# Nanobody design against an Abiotrophia DUF2922 domain-containing protein

Target sequence: MAEVKTTKKLDLNFKAADGKSKKISLAHAKDNLDANTVKSAMDTIVAKNIFEKDSVDQYASAKNANMVTRSVEEIYKAEN

Starting nanobody, numbered sequentially along the chain: EVQLVESGGGLVQPGGSLRLSCTTSTSISRFHIIGWYRQAPGKQRELVASIILGVKIKYADSMKGRFTISRDNARNTVFLEMNNLTTEDTAVYYCNADLTDRGGRDYEYWGQGTQVTVSS

Folding the sequences together gives this model.
């Protein structure tokens, strides 16, 4: 019998002012975040311009947000 | 009316530690972003640490591992634990939070700031 370990993260995907993709990953995000709440957080990040680097706004526009689920089932573990 | 009140600043020697507190007049869960900024004399404010949608975010390599953000939801308080302080950490530290009301309007709140001085 194997234990399954499941982790979730919420990936907030943005574009920088130079067109490059940027991501903020929120580990252990709550399961029931609604789209409007996520959108509001992303809009705030874009509006605050708090992640500017070298005069380039790193999070210039919001792209999307994905809930990413990773499941790992251990099938074998060597004994010590 | 949402209010943010910082405390815990002060004078500390290099290598020392401080714990800053930001007490809010409402539930922490109402803020989609809450965190700490700092501003040294003659410099722009810079982000130190934040909680985004309830998740702690670590920033900047120079602060990585030395500064930890945490919260106590029951007391409506967010903390910044600062260790191994250097003179470059001397600044006014500000609590900042954002929420969106039921009508979709965004609000930003700042505390008054608390001075941290690292001096030998």
């Amino acid at each position: 019998m194997a234990e399954v370990k499941t982790t979730k993260k919420l990936d907030l995907n943005f574009k920088a002012a130079d067109g490059k993709s940027k991501k903020i990953s929120l580990a252990h995000a709550k399961d029931n975040l609604d789209a409007n709440t996520v959108k509001s957080a992303m809009d705030t990040i874009v509006a605050k311009n708090i992640f500017e680097k070298d005069s380039v706004d790193q999070y210039a526009s919001a792209k999307n947000a994905n809930m990413v689920t990773r499941s790992v089932e251990e099938i074998y573990k060597a004994e010590n | 009316e949402v209010q943010l009140v910082e405390s815990g600043g002060g004078l500390v020697q290099p290598g020392g530690s401080l714990r800053l507190s930001c007490t809010t007049s409402t539930s922490i869960s109402r803020f989609h972003i809450i965190g700490w900024y700092r501003q040294a004399p003659g410099k722009q404010r810079e982000l130190v640490a934040s909680i985004i949608l309830g998740v702690k975010i670590k920033y900047a390599d120079s602060m990585k591992g030395r500064f930890t953000i945490s919260r106590d939801n029951a007391r409506n308080t967010v903390f910044l634990e600062m260790n191994n302080l250097t003179t470059e950490d001397t600044a006014v530290y500000y609590c900042n939070a954002d929420l969106t009301d039921r009508g979709g309007r965004d609000y930003e709140y700042w505390g008054q700031g608390t001075q941290v001085t690292v001096s030998s």

All structures here are computed models of the complex, and every binding outcome is a prediction drawn from them rather than a measurement.

## CDR1 and the surrounding contacts

Step 1 makes H32W in the binder's CDR1, where histidine lies against target S40 and A41 and hydrogen-bonds to T44. The variant ranks worse than the starting design, which remains the baseline. Its placement on the target is uncertain, but an indole may be too bulky for this spot on the helix.

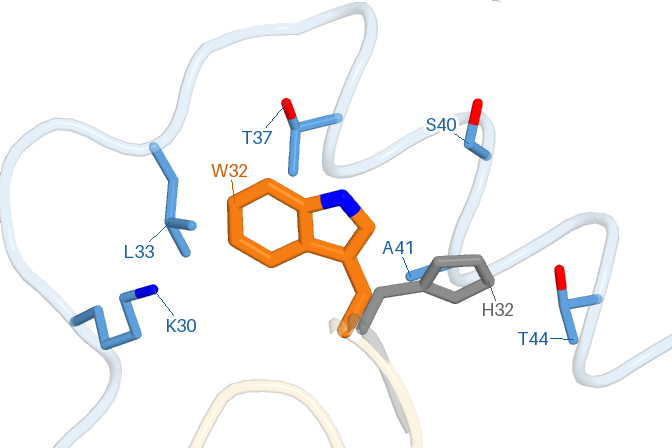
H32W near target S40, A41 and T44, with the old side chain gray, the new one orange and target residues blue. These views use one predicted model apiece and draw its polar contacts as dashes; only those that persist from model to model count as bonds in the text.

Step 2 combines I33V in CDR1 with I57K in CDR2. Binder I33 touches target T44 and I45, while binder I57 touches target L26. The pair is predicted to be strongly deleterious and is dropped. No reliable complex emerges; either shortening one hydrophobic side chain or replacing the other with a charge could be responsible.

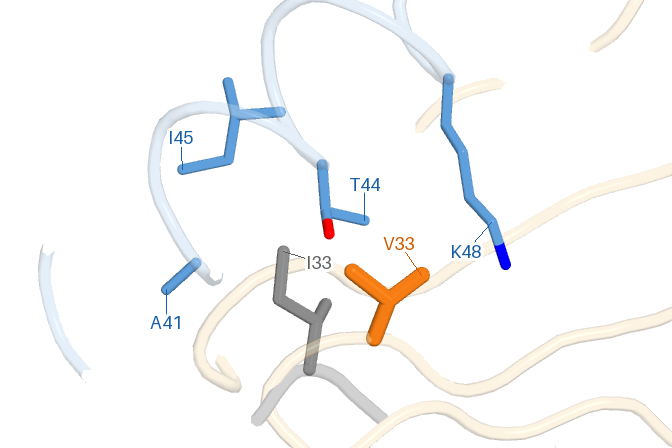
I33V beside target A41, T44, I45 and K48.

Step 3 pairs I52R with N96P. The isoleucine, in CDR2, rests against target L26 and I45, and the asparagine, in CDR3, hydrogen-bonds to target K48. This variant ranks far worse, leaving the baseline unchanged. Its binding mode is unresolved, though arginine plausibly suits the nonpolar surface poorly, and proline cannot supply the asparagine's hydrogen bond.

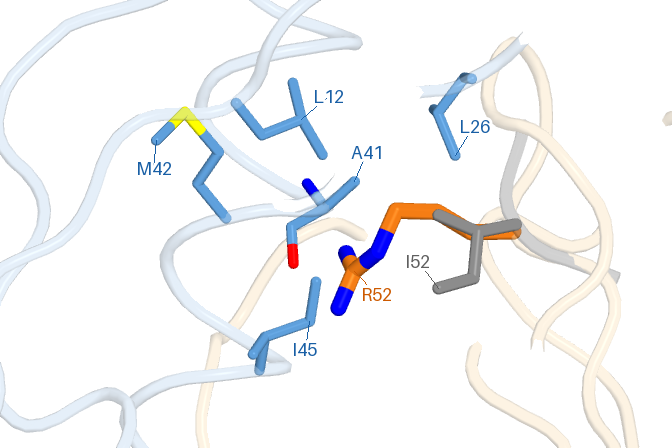
I52R laid onto the earlier design's pose, near target L12, L26 and I45.

In step 4, Y59I changes a CDR2 contact with target F51, and E108Y changes a CDR3 residue that forms a salt bridge with target K48. Predicted binding is much weaker, and neither mutation is kept. Losing the charge pair is a possible cause, but the variant has no dependable placement to inspect.

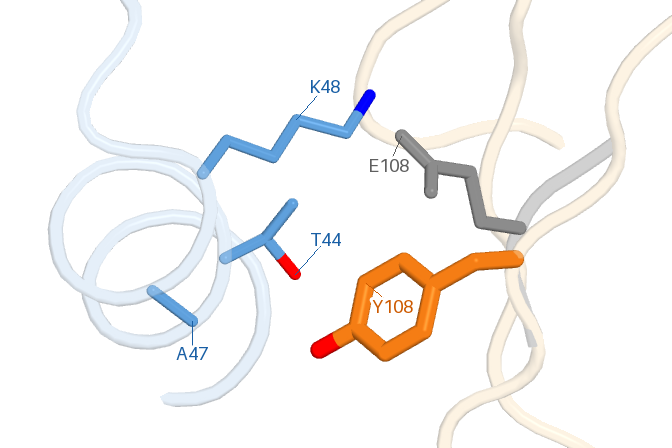
E108Y beside target T44, A47 and K48.

## The helix face, F51 and K48

Step 5 introduces H32Y, at the binder's contact with target S40, A41 and T44, and Y59L, at its contact with F51. The modelled interaction gets stronger, and both mutations enter the baseline. Binder Y32 keeps the histidine's contacts, hydrogen bond included, and reaches target T37, while L59 still meets F51. Elsewhere, binder I33 gains target A41, binder D106 hydrogen-bonds to S40, and binder D98 loses its packing against K48. Broader coverage of the helix may help, although the two mutations' contributions cannot be separated.

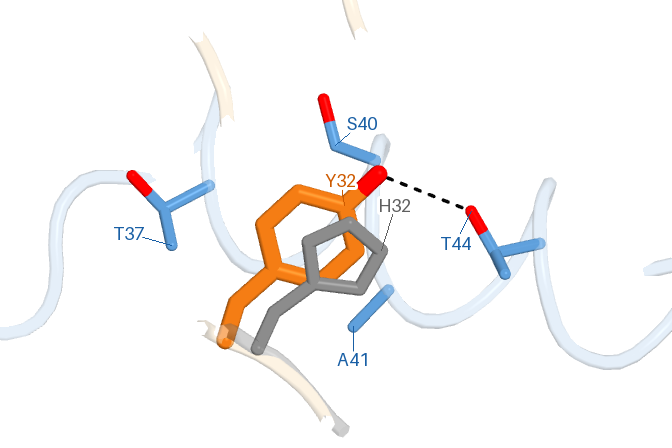
H32Y with target T37, S40, A41 and T44.

Step 6 tests D98Y alone. This CDR3 aspartate touches target T44 and forms a salt bridge with K48. The variant outperforms the baseline in silico and replaces it. Y98 lies against both T44 and K48, suggesting that a ring covering threonine's methyl group and lysine's hydrocarbon stem is worth more here than the charge pair. The gain comes even though binder N96 loses its hydrogen bond to K48, binder Y37 leaves target I50, and binder I52 leaves target I45.

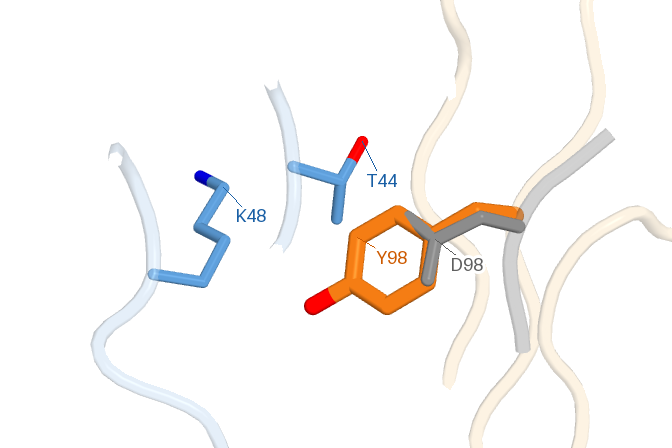
D98Y with target T44 and K48.

Step 7 trims a CDR2 residue with I57V; in the current baseline, this isoleucine touches target F51. The mutation is predicted to be neutral and is not adopted. Valine preserves the contact, and binder I52 picks up target L26, so the extra methyl group appears dispensable.

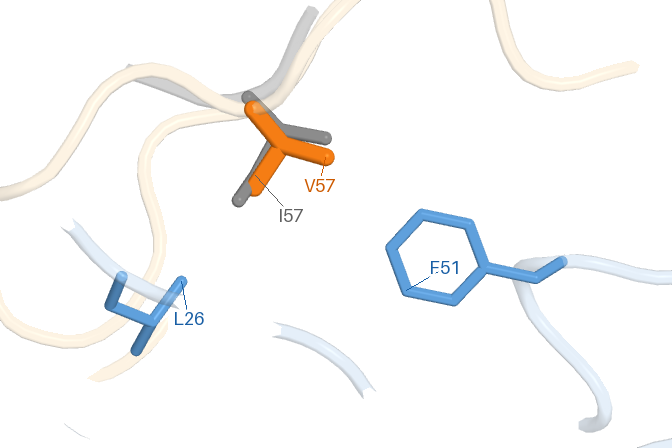
I57V near target L26 and F51.

## The L26 patch and the S40–K48 stretch

Step 8 joins L53D to E108L. Binder L53, in CDR2, sits among target L26, T37, V38 and A41, and E108 pairs with target K48. The design ranks far worse and is set aside. The model cannot place it with confidence, but both changes look costly: one puts a carboxylate in a largely nonpolar pocket, and the other removes a salt bridge.

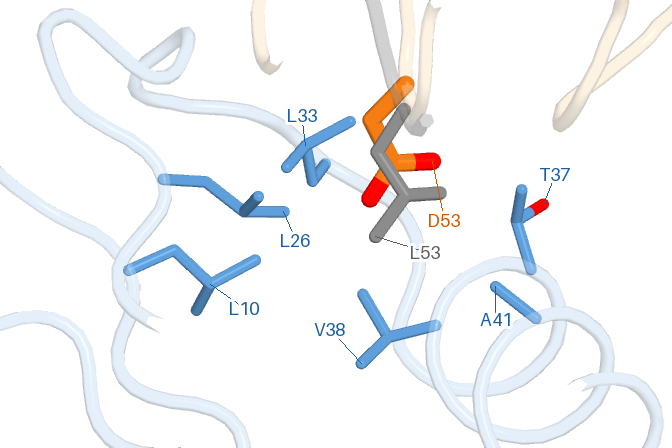
L53D laid onto the earlier design's pose, among target L26, L33, T37, V38 and A41.

Step 9 makes T100Q in CDR3, where threonine hydrogen-bonds to target S40. The variant is predicted to bind far more weakly, so T100 stays. Glutamine can also hydrogen-bond, but its longer, more flexible side chain may not fit where the compact threonine does. With no trustworthy complex, that explanation remains tentative.

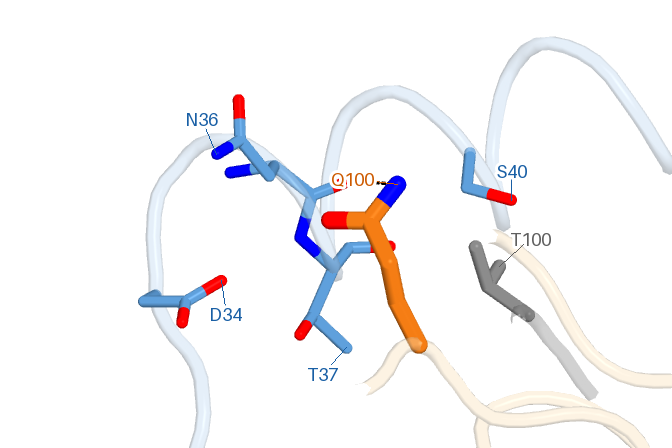
T100Q near target D34, N36, T37 and S40.

In step 10, Y98L replaces the binder ring that covers target T44 and K48. The modelled interaction gets much weaker, and the baseline keeps its tyrosine. Leucine touches T44 but no longer K48, and binder Y32 also loses its packing against T44. Hydrophobicity alone seems insufficient at this position.

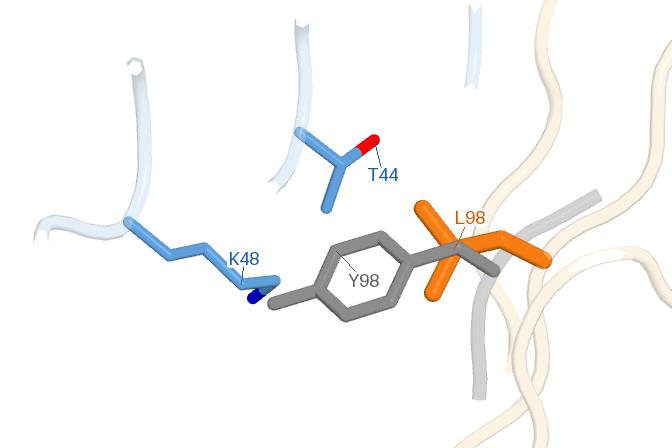
Y98L with target T44 and K48.

Step 11 couples Y32Q with V55I. Binder Y32 lies along target S40, A41 and T44, hydrogen-bonding to the last, while V55 in CDR2 touches target L26. The pair underperforms badly in silico and is discarded. Q32 only grazes T37 and A41, binder L53 loses T37, and binder D106 loses its bond to S40. I55 adds target A29, and binder I33 and I52 gain target I45 and L26 respectively. The weakened hold on the helix probably outweighs these gains, though neither mutation is tested alone.

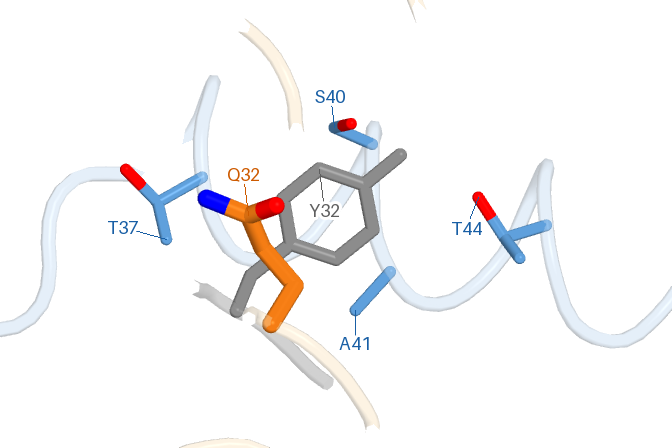
Y32Q beside target T37, S40, A41 and T44.

## The CDR loops around T44 and F51

Step 12 brings together Y32H, I52V and D106L. Binder Y32 covers target S40, A41 and T44; I52 only brushes L26, I45 and F51; and D106, in CDR3, hydrogen-bonds to S40. The combination ranks better and becomes the baseline. The restored H32 lies against S40 and A41, hydrogen-bonding to T44 and the S40 backbone. V52 settles against L26 and F51, and L106 meets T44. Binder I33 also gains target I45, binder S50 gains F51, and Y98 reaches target I50. A closer overall fit is the likely explanation, with no single mutation taking the credit.

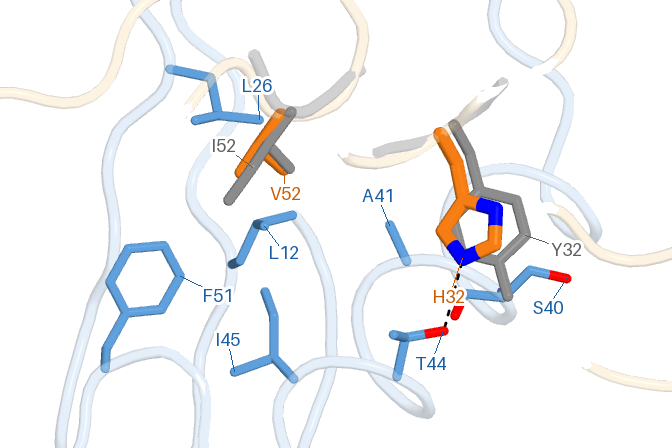
Y32H and I52V with target L26, S40, A41, T44, I45 and F51.

Step 13 applies Y98P to the binder tyrosine, which now spans target T44, K48 and I50. The mutation is predicted to be strongly deleterious and is not retained. Proline still touches T44 and K48 but misses I50. Binder H32 loses both hydrogen bonds and binder S50 leaves F51, while H32 gains target T37 and L106 gains target A47. The smaller ring and constrained backbone may shift how the loops sit on the helix.

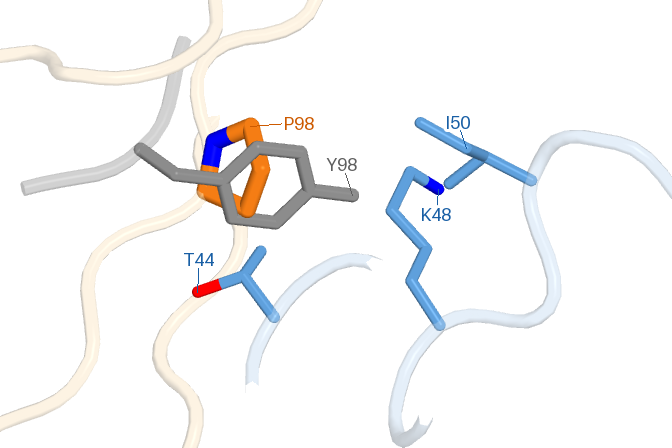
Y98P with target T44, K48 and I50.

Step 14 combines L53T, I57K and Y98W. Binder L53 fills the pocket of target L26, L33, T37, V38 and A41; I57 touches F51; and Y98 covers T44, K48 and I50. The variant ranks far worse, and the baseline stands. Its position is too uncertain to assign blame. An underfilled pocket or a lysine beside F51 could suffice, so this says little about tryptophan itself.

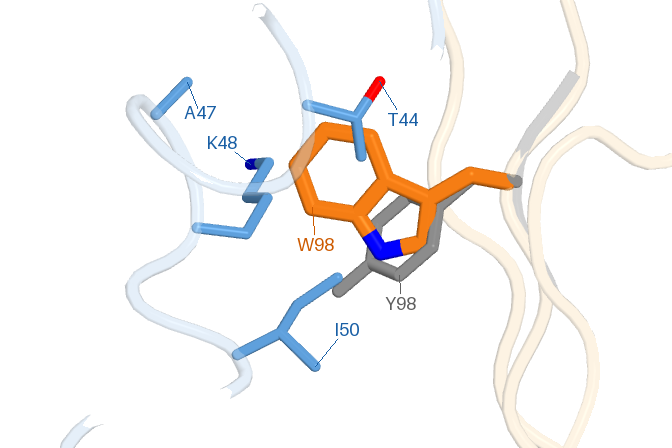
Y98W laid onto the earlier design's pose, near target T44, A47, K48 and I50.

Step 15 makes L59F, Y98L and E108Y. The original side chains contact, respectively, target F51, the T44/K48/I50 surface, and K48 through packing and a salt bridge. Predicted binding weakens sharply, and all three are rejected. No convincing arrangement is found, but Y98L is already deleterious alone in step 10, and removing the salt bridge may add to the cost.

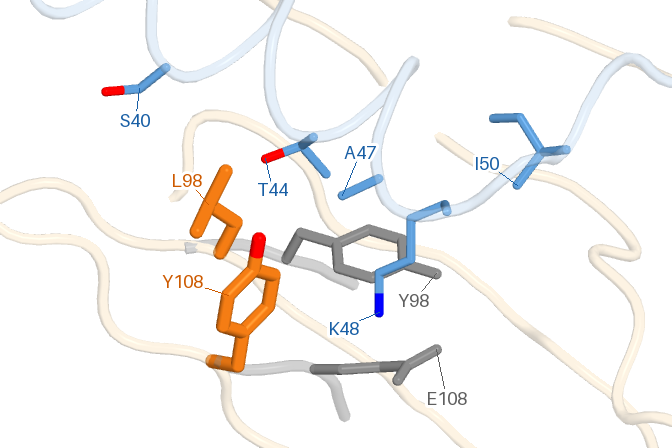
Y98L and E108Y near target T44, A47, K48 and I50.

Step 16 introduces L53Y, Y98N and T100Q, changing the binder's leucine in the L26/V38 pocket, its ring over T44, K48 and I50, and its threonine against S40. The design underperforms by a wide margin in silico and is not carried forward. The modelled placement is unreliable. T100Q could account for the loss, given step 9, although tyrosine may also crowd the pocket and asparagine offers little nonpolar surface.

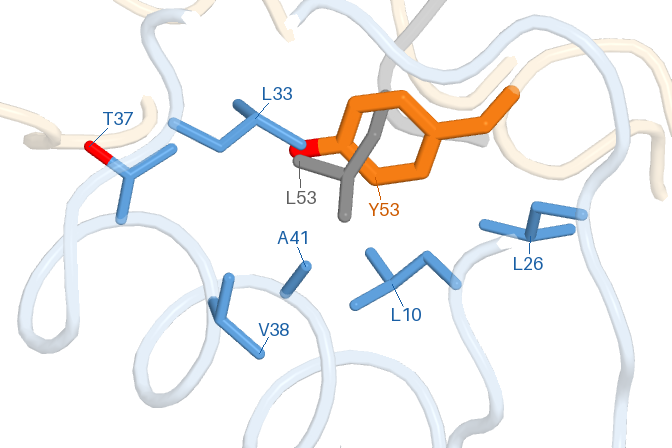
L53Y among target L26, L33, T37, V38 and A41.

## What the target wants from a binder

The best design comes from step 12 and differs from the start by I52V, Y59L, D98Y and D106L. It ranks far better than the starting nanobody, with moderate confidence in its predicted interface.

Its sequence: EVQLVESGGGLVQPGGSLRLSCTTSTSISRFHIIGWYRQAPGKQRELVASIVLGVKIKLADSMKGRFTISRDNARNTVFLEMNNLTTEDTAVYYCNAYLTDRGGRLYEYWGQGTQVTVSS

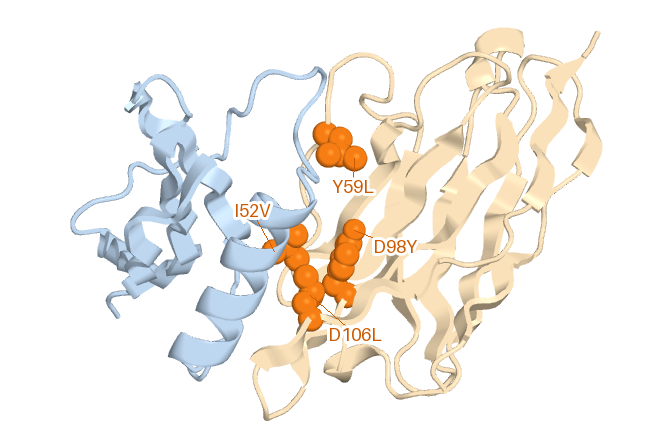
The whole final complex, with the target pale blue, the binder pale orange and side chains that differ from the start as orange spheres.

Along the target's T37–K48 helix, the predictions favor a modest ring at binder position 32, histidine or tyrosine, that hydrogen-bonds to T44. They favor tyrosine at 98, covering target T44, K48 and I50, and a compact threonine at 100 against S40. Binder I33 and L106 add nonpolar contact around T44. E108 is worth preserving for its salt bridge to K48, although it is never changed alone.

On the neighbouring hydrophobic surface, the favored designs use aliphatic side chains. Binder L53 fills the pocket around target L26 and V38, V52 and V55 touch L26, and framework L47, L59 and isoleucine or valine at 57 surround target F51.

The clearest substitutions to avoid in the binder, each predicted to be deleterious alone, are leucine or proline at 98, glutamine at 100 and, less severely, tryptophan at 32. Charged residues at 52, 53 or 57 and the removal of E108 also accompany large predicted losses, but that evidence comes only from combined mutations.